# Reading a nanobody interface on a DUF2087 protein

An arginine stands out on one helix of our target, a DUF2087 domain-containing protein from a Chloroflexota bacterium. It offers a binder a charged tip to pair with and a long aliphatic stem to lean against.

Target sequence: MQRPKGNDVRRASFDGPPDLAPYFRNGRLETIPAKGERRLAVLRHIARLFVEGRDYAEAEVNQMLQRVYGDHATLRRYLVDAGLMRRERNTYRRD

Starting nanobody (VHH): EVQLVESGGGLVQPGRSLTLSCAASGFTVYLGPMGWYRQAPGKQRELVAAIDLWATEYADSVKGRFTISRDNAKNSIYLQMNSLRPEDTALYYCALYRDPDADLWDLANAYWGQGTQVTVSS

Folding the sequences together gives this model.
Amino acid sequence: MQRPKGNDVRRASFDGPPDLAPYFRNGRLETIPAKGERRLAVLRHIARLFVEGRDYAEAEVNQMLQRVYGDHATLRRYLVDAGLMRRERNTYRRD
Amino acid sequence: EVQLVESGGGLVQPGRSLTLSCAASGFTVYLGPMGWYRQAPGKQRELVAAIDLWATEYADSVKGRFTISRDNAKNSIYLQMNSLRPEDTALYYCALYRDPDADLWDLANAYWGQGTQVTVSS
């Protein structure tokens, strides 16, 4: 069976704005920029994983963000603090 | 239950283009790897293109000619195939991995569509 040797996403092209590429490695977020415009740009890009207007349970948000970044709880908090997702009780929504 | 429906295959002349679509259903949310594989008669199934989050990968034989993309709102992936060649003739399959951390070569953990035929002939 002919396949690429290993599923090594480190050799893959980055599918996103070129100025954000330095924060990603192996198809995943490696570094959250310091608070400011670059952090917001990274967070906006990550927020695009979520369908606008769709409700997500916290467990679903965690499952999605765990694939993105090891400290998914911090990432989730940053998305809410930046206004990119809104939390009501145990439900999250991308606005 | 998970269902994958491929579409867009057909008979085309060399040098032409086709767009394949694969719609996934049966999940509430999924961000794991998805990909396109193809199988020509008498050959093993091979990876054509894969997408996982913000990473894409292509077989060397299709690099620069094929582009994979994903639309999360439609739970769909697409394969834009440009500059088609007779060697691209195959049954094209969509795959979605049950375990989002599994390697792409672990086909036992993938859901598969029934495939869509692409035939490139003058």

All structures and binding changes here come from a model's assessment of each variant's interface, not from measurement. Numbering runs sequentially along each chain rather than by an antibody scheme.

That arginine is the target's Arg67, and it forms a salt bridge with the binder's Asp52. The starting nanobody is our first lead, and each variant is built on the current lead and compared with it.

## CDR2 beside the target's Arg67

We begin with L53E+L107D. Binder Leu53 rests on target Arg67 and Val68, while Leu107, in CDR3, has no stable contact. Swapping in this pair is predicted to leave a much weaker binder. No reliable bound arrangement emerges. Charging a packing residue may be costly, but the two edits cannot be separated.

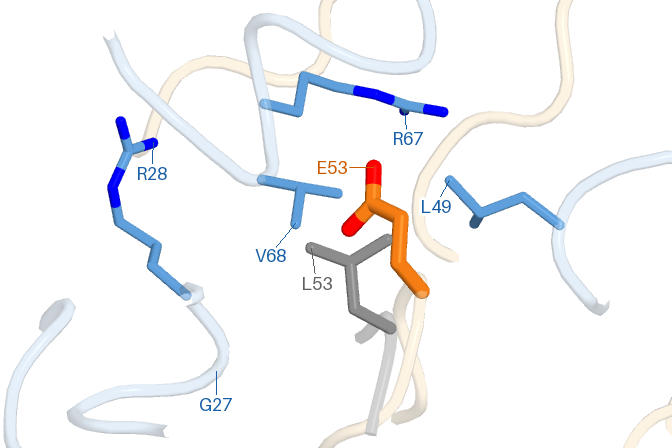
L53E is shown with target Leu49, Arg67 and Val68, with the old side chain gray, the new one orange and the target's residues blue. Only one of the repeated predictions is pictured each time, with dashes for its possible hydrogen bonds; the discussion ignores those that don't recur across predictions.

Next is G32W+L53Y+W54Y. Binder Gly32 grazes target Arg67, where the binder's Leu53 also packs. Binder Trp54 fills a pocket of target Phe14, Phe24, His45, Ile46, Leu49 and Val68, hydrogen bonding to His45 and, backbone to backbone, to Asp15. Basically, these edits push predicted binding far downward. The complex cannot be placed with confidence, so crowding by the added rings is only a guess.

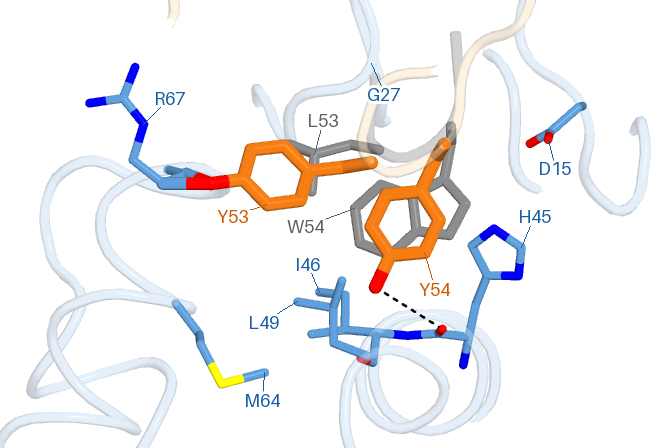
W54Y and L53Y are shown with target Asp15, His45, Ile46, Leu49 and Arg67.

L53D alone changes the leucine lying on target Arg67 and Val68. Due to this edit, the modelled interaction is severely undermined. No dependable pose remains. Although an acid beside an arginine looks attractive, this position apparently needs nonpolar packing that aspartate cannot supply.

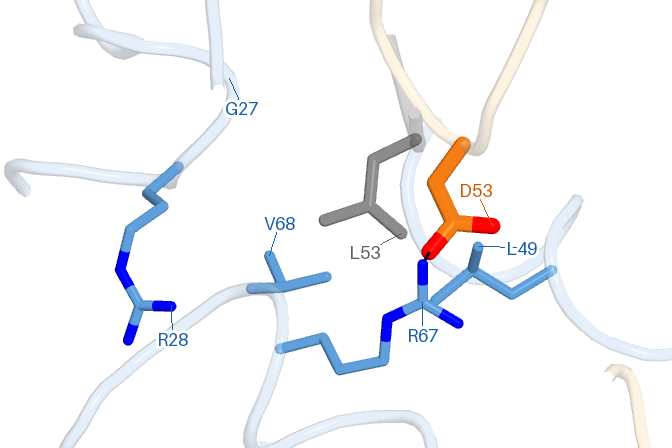
L53D is shown with target Arg28, Leu49, Arg67 and Val68.

## The loops flanking the pocket

In L31Q+D103V+L107E, only binder Leu31 starts with steady contacts: it packs against target Leu49 and Met64 and makes a backbone hydrogen bond to Arg67. Swapping in all three is expected to leave about an equally good binder, so the lead stays. Binder Gln31 and Val103 merely brush target Arg67 and Arg3, respectively, and binder Glu107 stays free. New packing between binder Thr56 and target Asp15 may offset the lost leucine contacts.

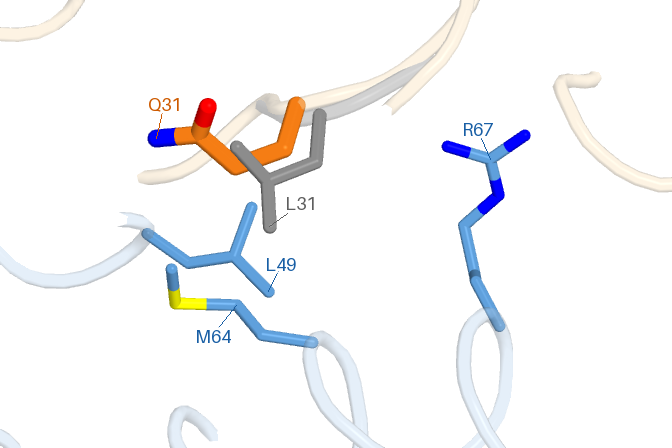
L31Q is shown with target Leu49, Met64 and Arg67.

Y30V+E57Y changes binder Tyr30, which has no lasting contact, and Glu57, which just reaches target Ala12. Basically, the pair pushes predicted binding sharply upward, and this variant becomes the current lead. Binder Val30 packs against target Met64 and makes a backbone hydrogen bond to Arg67, while binder Tyr57 lies on target Asp8. A compact side chain may fit the helix better, and removing an acid near an aspartate may ease repulsion.

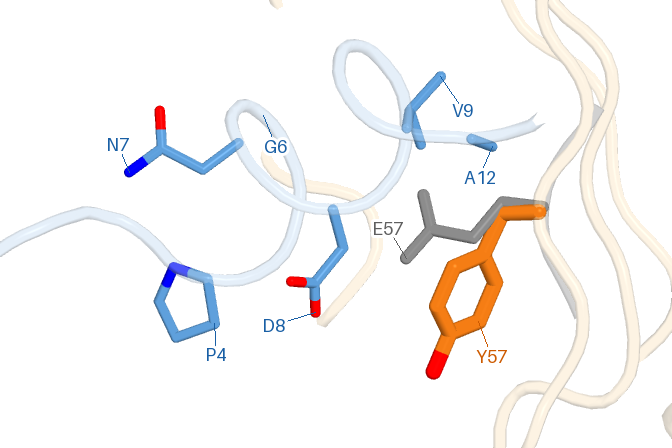
E57Y is shown with target Pro4, Asp8, Val9 and Ala12.

Now consider L31Q+T56S+Y57L. In this lead, binder Leu31 rests on target Gln63 and Met64, binder Thr56 pairs backbones with target Ser13, and binder Tyr57 covers target Asp8. Due to these edits, the computed interaction is greatly weakened. The pose shifts: binder Gln31 hardly meets the helix, Ser56 hydrogen bonds to target Asp15, and binder Leu57 touches target Asp8, Val9 and Ala12. New contacts, including a salt bridge to target Arg10, seem not to repay the packing lost by binder Val30, Ala73 and Pro100.

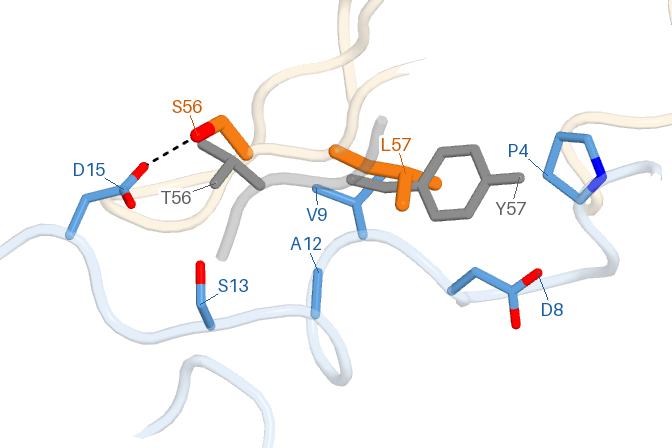
T56S and Y57L are shown with target Asp8, Val9, Ala12, Ser13 and Asp15.

Y57K replaces only the ring on target Asp8. Swapping in lysine is predicted to leave a far weaker binder. The lysine touches target Val9 without forming a salt bridge to Asp8, and binder Val30 leaves target Met64. This loop seems to prefer a broad ring to a complementary charge.

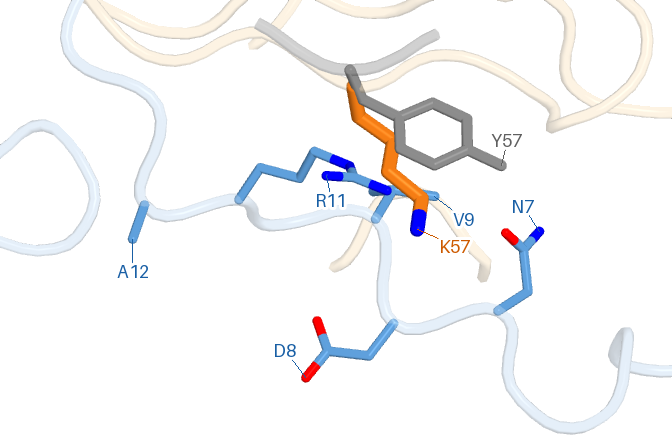
Y57K is shown with target Asp8, Val9, Arg11 and Ala12.

## The pocket and the helix under CDR1

L31E+W54R+D103Y alters the binder's Leu31 on the helix, its Trp54 in the pocket and its Asp103, which skims target Arg3. Basically, the set pushes expected binding steeply downward. No trustworthy pose is found. Burying arginine in a largely nonpolar pocket is a plausible cost, though it is not tested alone.

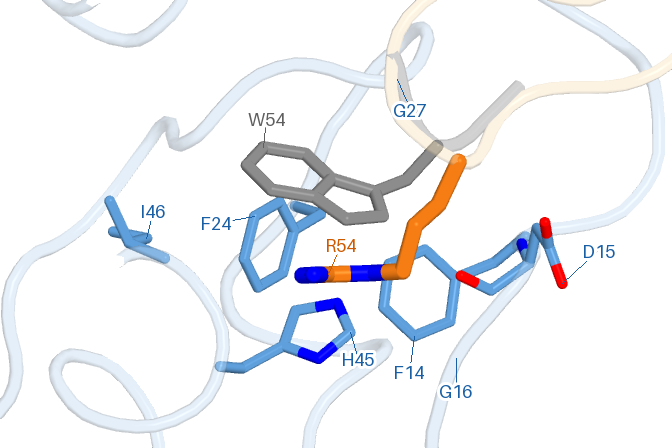
W54R, with the variant laid onto the earlier design's pose, is shown with target Phe14, Phe24, His45 and Ile46.

L31I+P100E replaces the leucine on target Gln63 and Met64 and the proline on target Arg67. Due to this pair, the predicted interaction is badly undermined. The nanobody shifts, its Ile31 making just a backbone hydrogen bond to target Arg67, its Glu100 finding no steady partner and its Val30 losing hold of the helix. Either isoleucine's earlier branch point or the missing proline could be responsible.

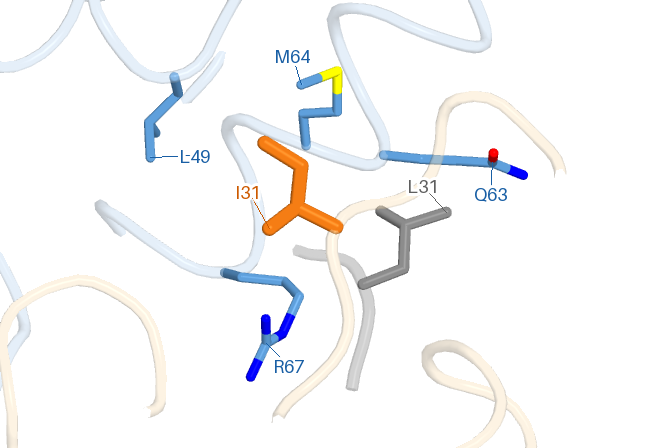
L31I is shown with target Leu49, Gln63, Met64 and Arg67.

L31E changes that same leucine by itself. Swapping in glutamate is expected to leave a much weaker binder. The glutamate hydrogen bonds to target Gln63 and binder Val29 moves onto the helix, but binder Val30 and Pro100 lose their packing. The leucine probably helps seat those residues, which could explain why L31Q is tolerated in a variant lacking Val30.

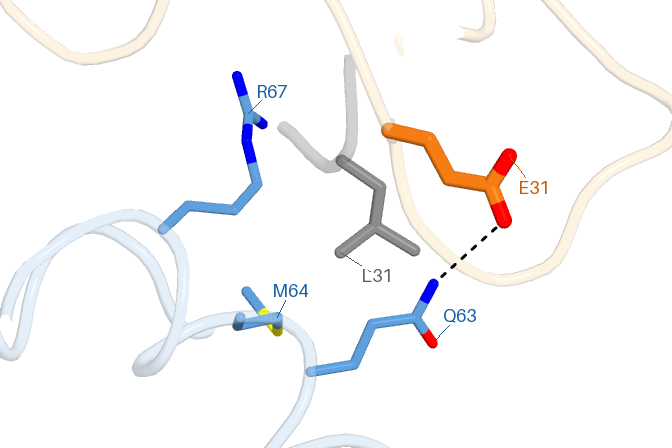
L31E is shown with target Gln63, Met64 and Arg67.

T28N edits a CDR1 threonine with no settled contact. Basically, it pushes predicted binding upward, and the variant becomes the current lead. Binder Asn28 hydrogen bonds to target Glu60. Its amide probably reaches an acid that the shorter threonine cannot, extending the interface along the helix.

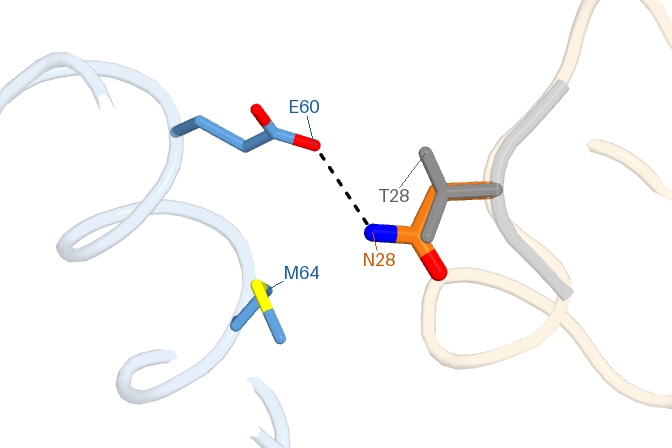
T28N is shown with target Glu60 and Met64.

## The pocket rim and CDR3

V30L+L31W+A55H enlarges three binder residues. Val30 and Leu31 together cover target Leu49, Gln63 and Met64, while binder Ala55 lightly touches target Val9, Ser13, Asn26 and Gly27. Due to these edits, the modelled interaction is strongly undermined. Binder Trp31 packs against target Gln63 and Arg67, and binder His55 against target Ser13 and Phe14. However, the binder's Leu30 sits loosely and its Asn28 loses the bond to target Glu60, suggesting that extra bulk spoils a close fit.

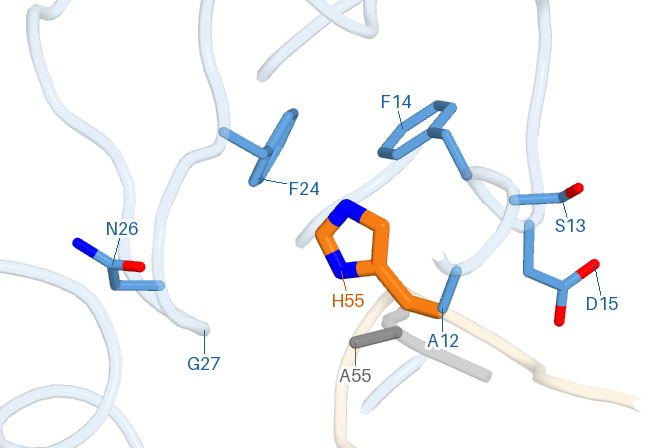
A55H is shown with target Ser13, Phe14, Phe24 and Asn26.

A102T changes a CDR3 alanine that grazes target Gly6. Swapping in threonine leaves predicted binding about the same, and the edit is not kept. The threonine has no regular partner, and binder Asp101 loses its salt bridge to target Arg28. That bridge apparently contributes little.

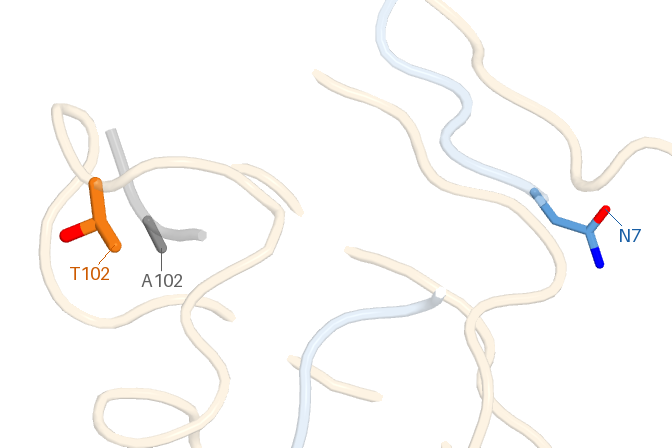
A102T is shown with target Asn7.

A55F puts a ring in place of the lightly engaged alanine at the pocket rim. Basically, it pushes computed binding downward. The ring reaches target Val9, Arg10, Phe14, Phe24 and Gly27, but the binder's Leu31, Leu53 and Trp54 lose contacts with target Arg67, Val68 and Gly27, respectively. A residue can seemingly gain surface at its neighbors' expense.

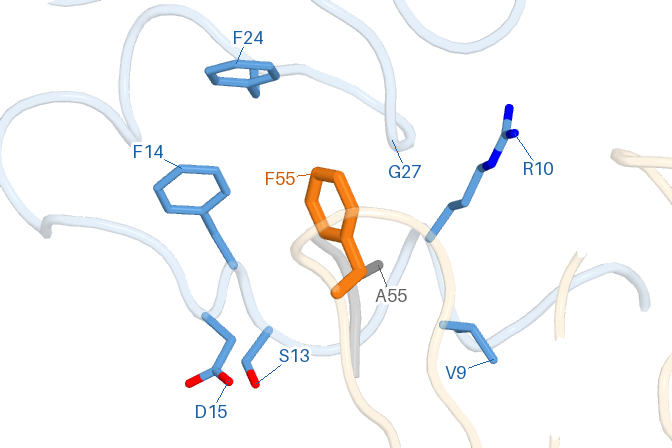
A55F is shown with target Val9, Arg10, Phe14, Phe24 and Gly27.

## CDR2 in and around the pocket

L31A+I51P+L53F alters binder Leu31 on the helix, Ile51, which has no steady contact, and Leu53, now against target Leu49, Arg67 and Val68. Due to these edits, the predicted interaction is greatly weakened. With no credible pose, contacts cannot explain the result, although proline could distort the start of CDR2.

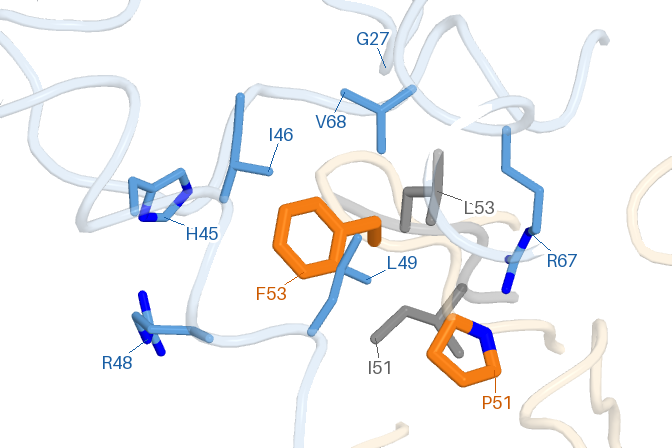
L53F and I51P are shown with target His45, Leu49, Arg67 and Val68.

W54F+T56M+W105K changes the pocket tryptophan, the threonine paired with target Ser13, and the CDR3 tryptophan on target Arg3 and Asp8. Swapping in these three is predicted to leave a stronger binder, which becomes the current lead. Binder Phe54 keeps most of the pocket packing and the backbone bond to target Asp15, without the hydrogen bond to His45. Binder Met56 retains its backbone pairing and adds packing against target Ser13 and Asp15. Binder Lys105 meets target Lys5 and Gly6, and framework Asp60 gains a salt bridge to target Arg10. Broader contact around the pocket may explain the gain, but no single edit can claim it.

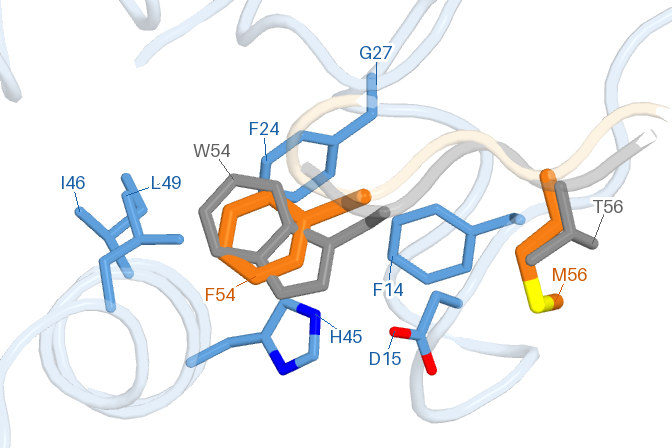
W54F and T56M are shown with target Phe14, Asp15, Phe24, His45, Ile46 and Leu49.

## The interface as a whole

The best design carries T28N+Y30V+W54F+T56M+E57Y+W105K and is predicted to bind far better than the start, with a confidently modelled interface.

Final sequence: EVQLVESGGGLVQPGRSLTLSCAASGFNVVLGPMGWYRQAPGKQRELVAAIDLFAMYYADSVKGRFTISRDNAKNSIYLQMNSLRPEDTALYYCALYRDPDADLKDLANAYWGQGTQVTVSS

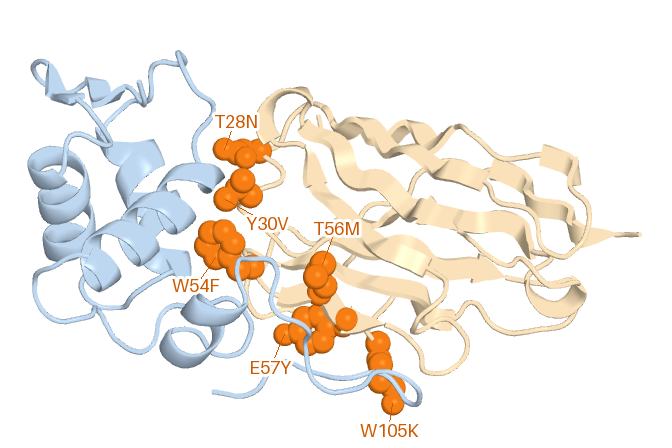
The whole final complex is shown with the target pale blue, the binder pale orange and the side chains that differ from the start as orange spheres.

The predictions favor a nonpolar CDR2 core: phenylalanine or tryptophan at binder position 54 in the pocket, and leucine at 53 against target Leu49, Arg67 and Val68. Around it, they favor a small residue at binder position 55, preserved backbone pairing at 56 and tyrosine at 57, with binder Asp52 remaining paired to target Arg67.

Along the helix, they favor the binder's compact Val30 and neighboring Leu31 against target Met64, and an amide at binder position 28 for target Glu60. They disfavor acids at binder positions 31 and 53, lysine at 57 and bulky rings at 55. On this target, a nearby opposite charge is a poor reason to give up a well-packed side chain.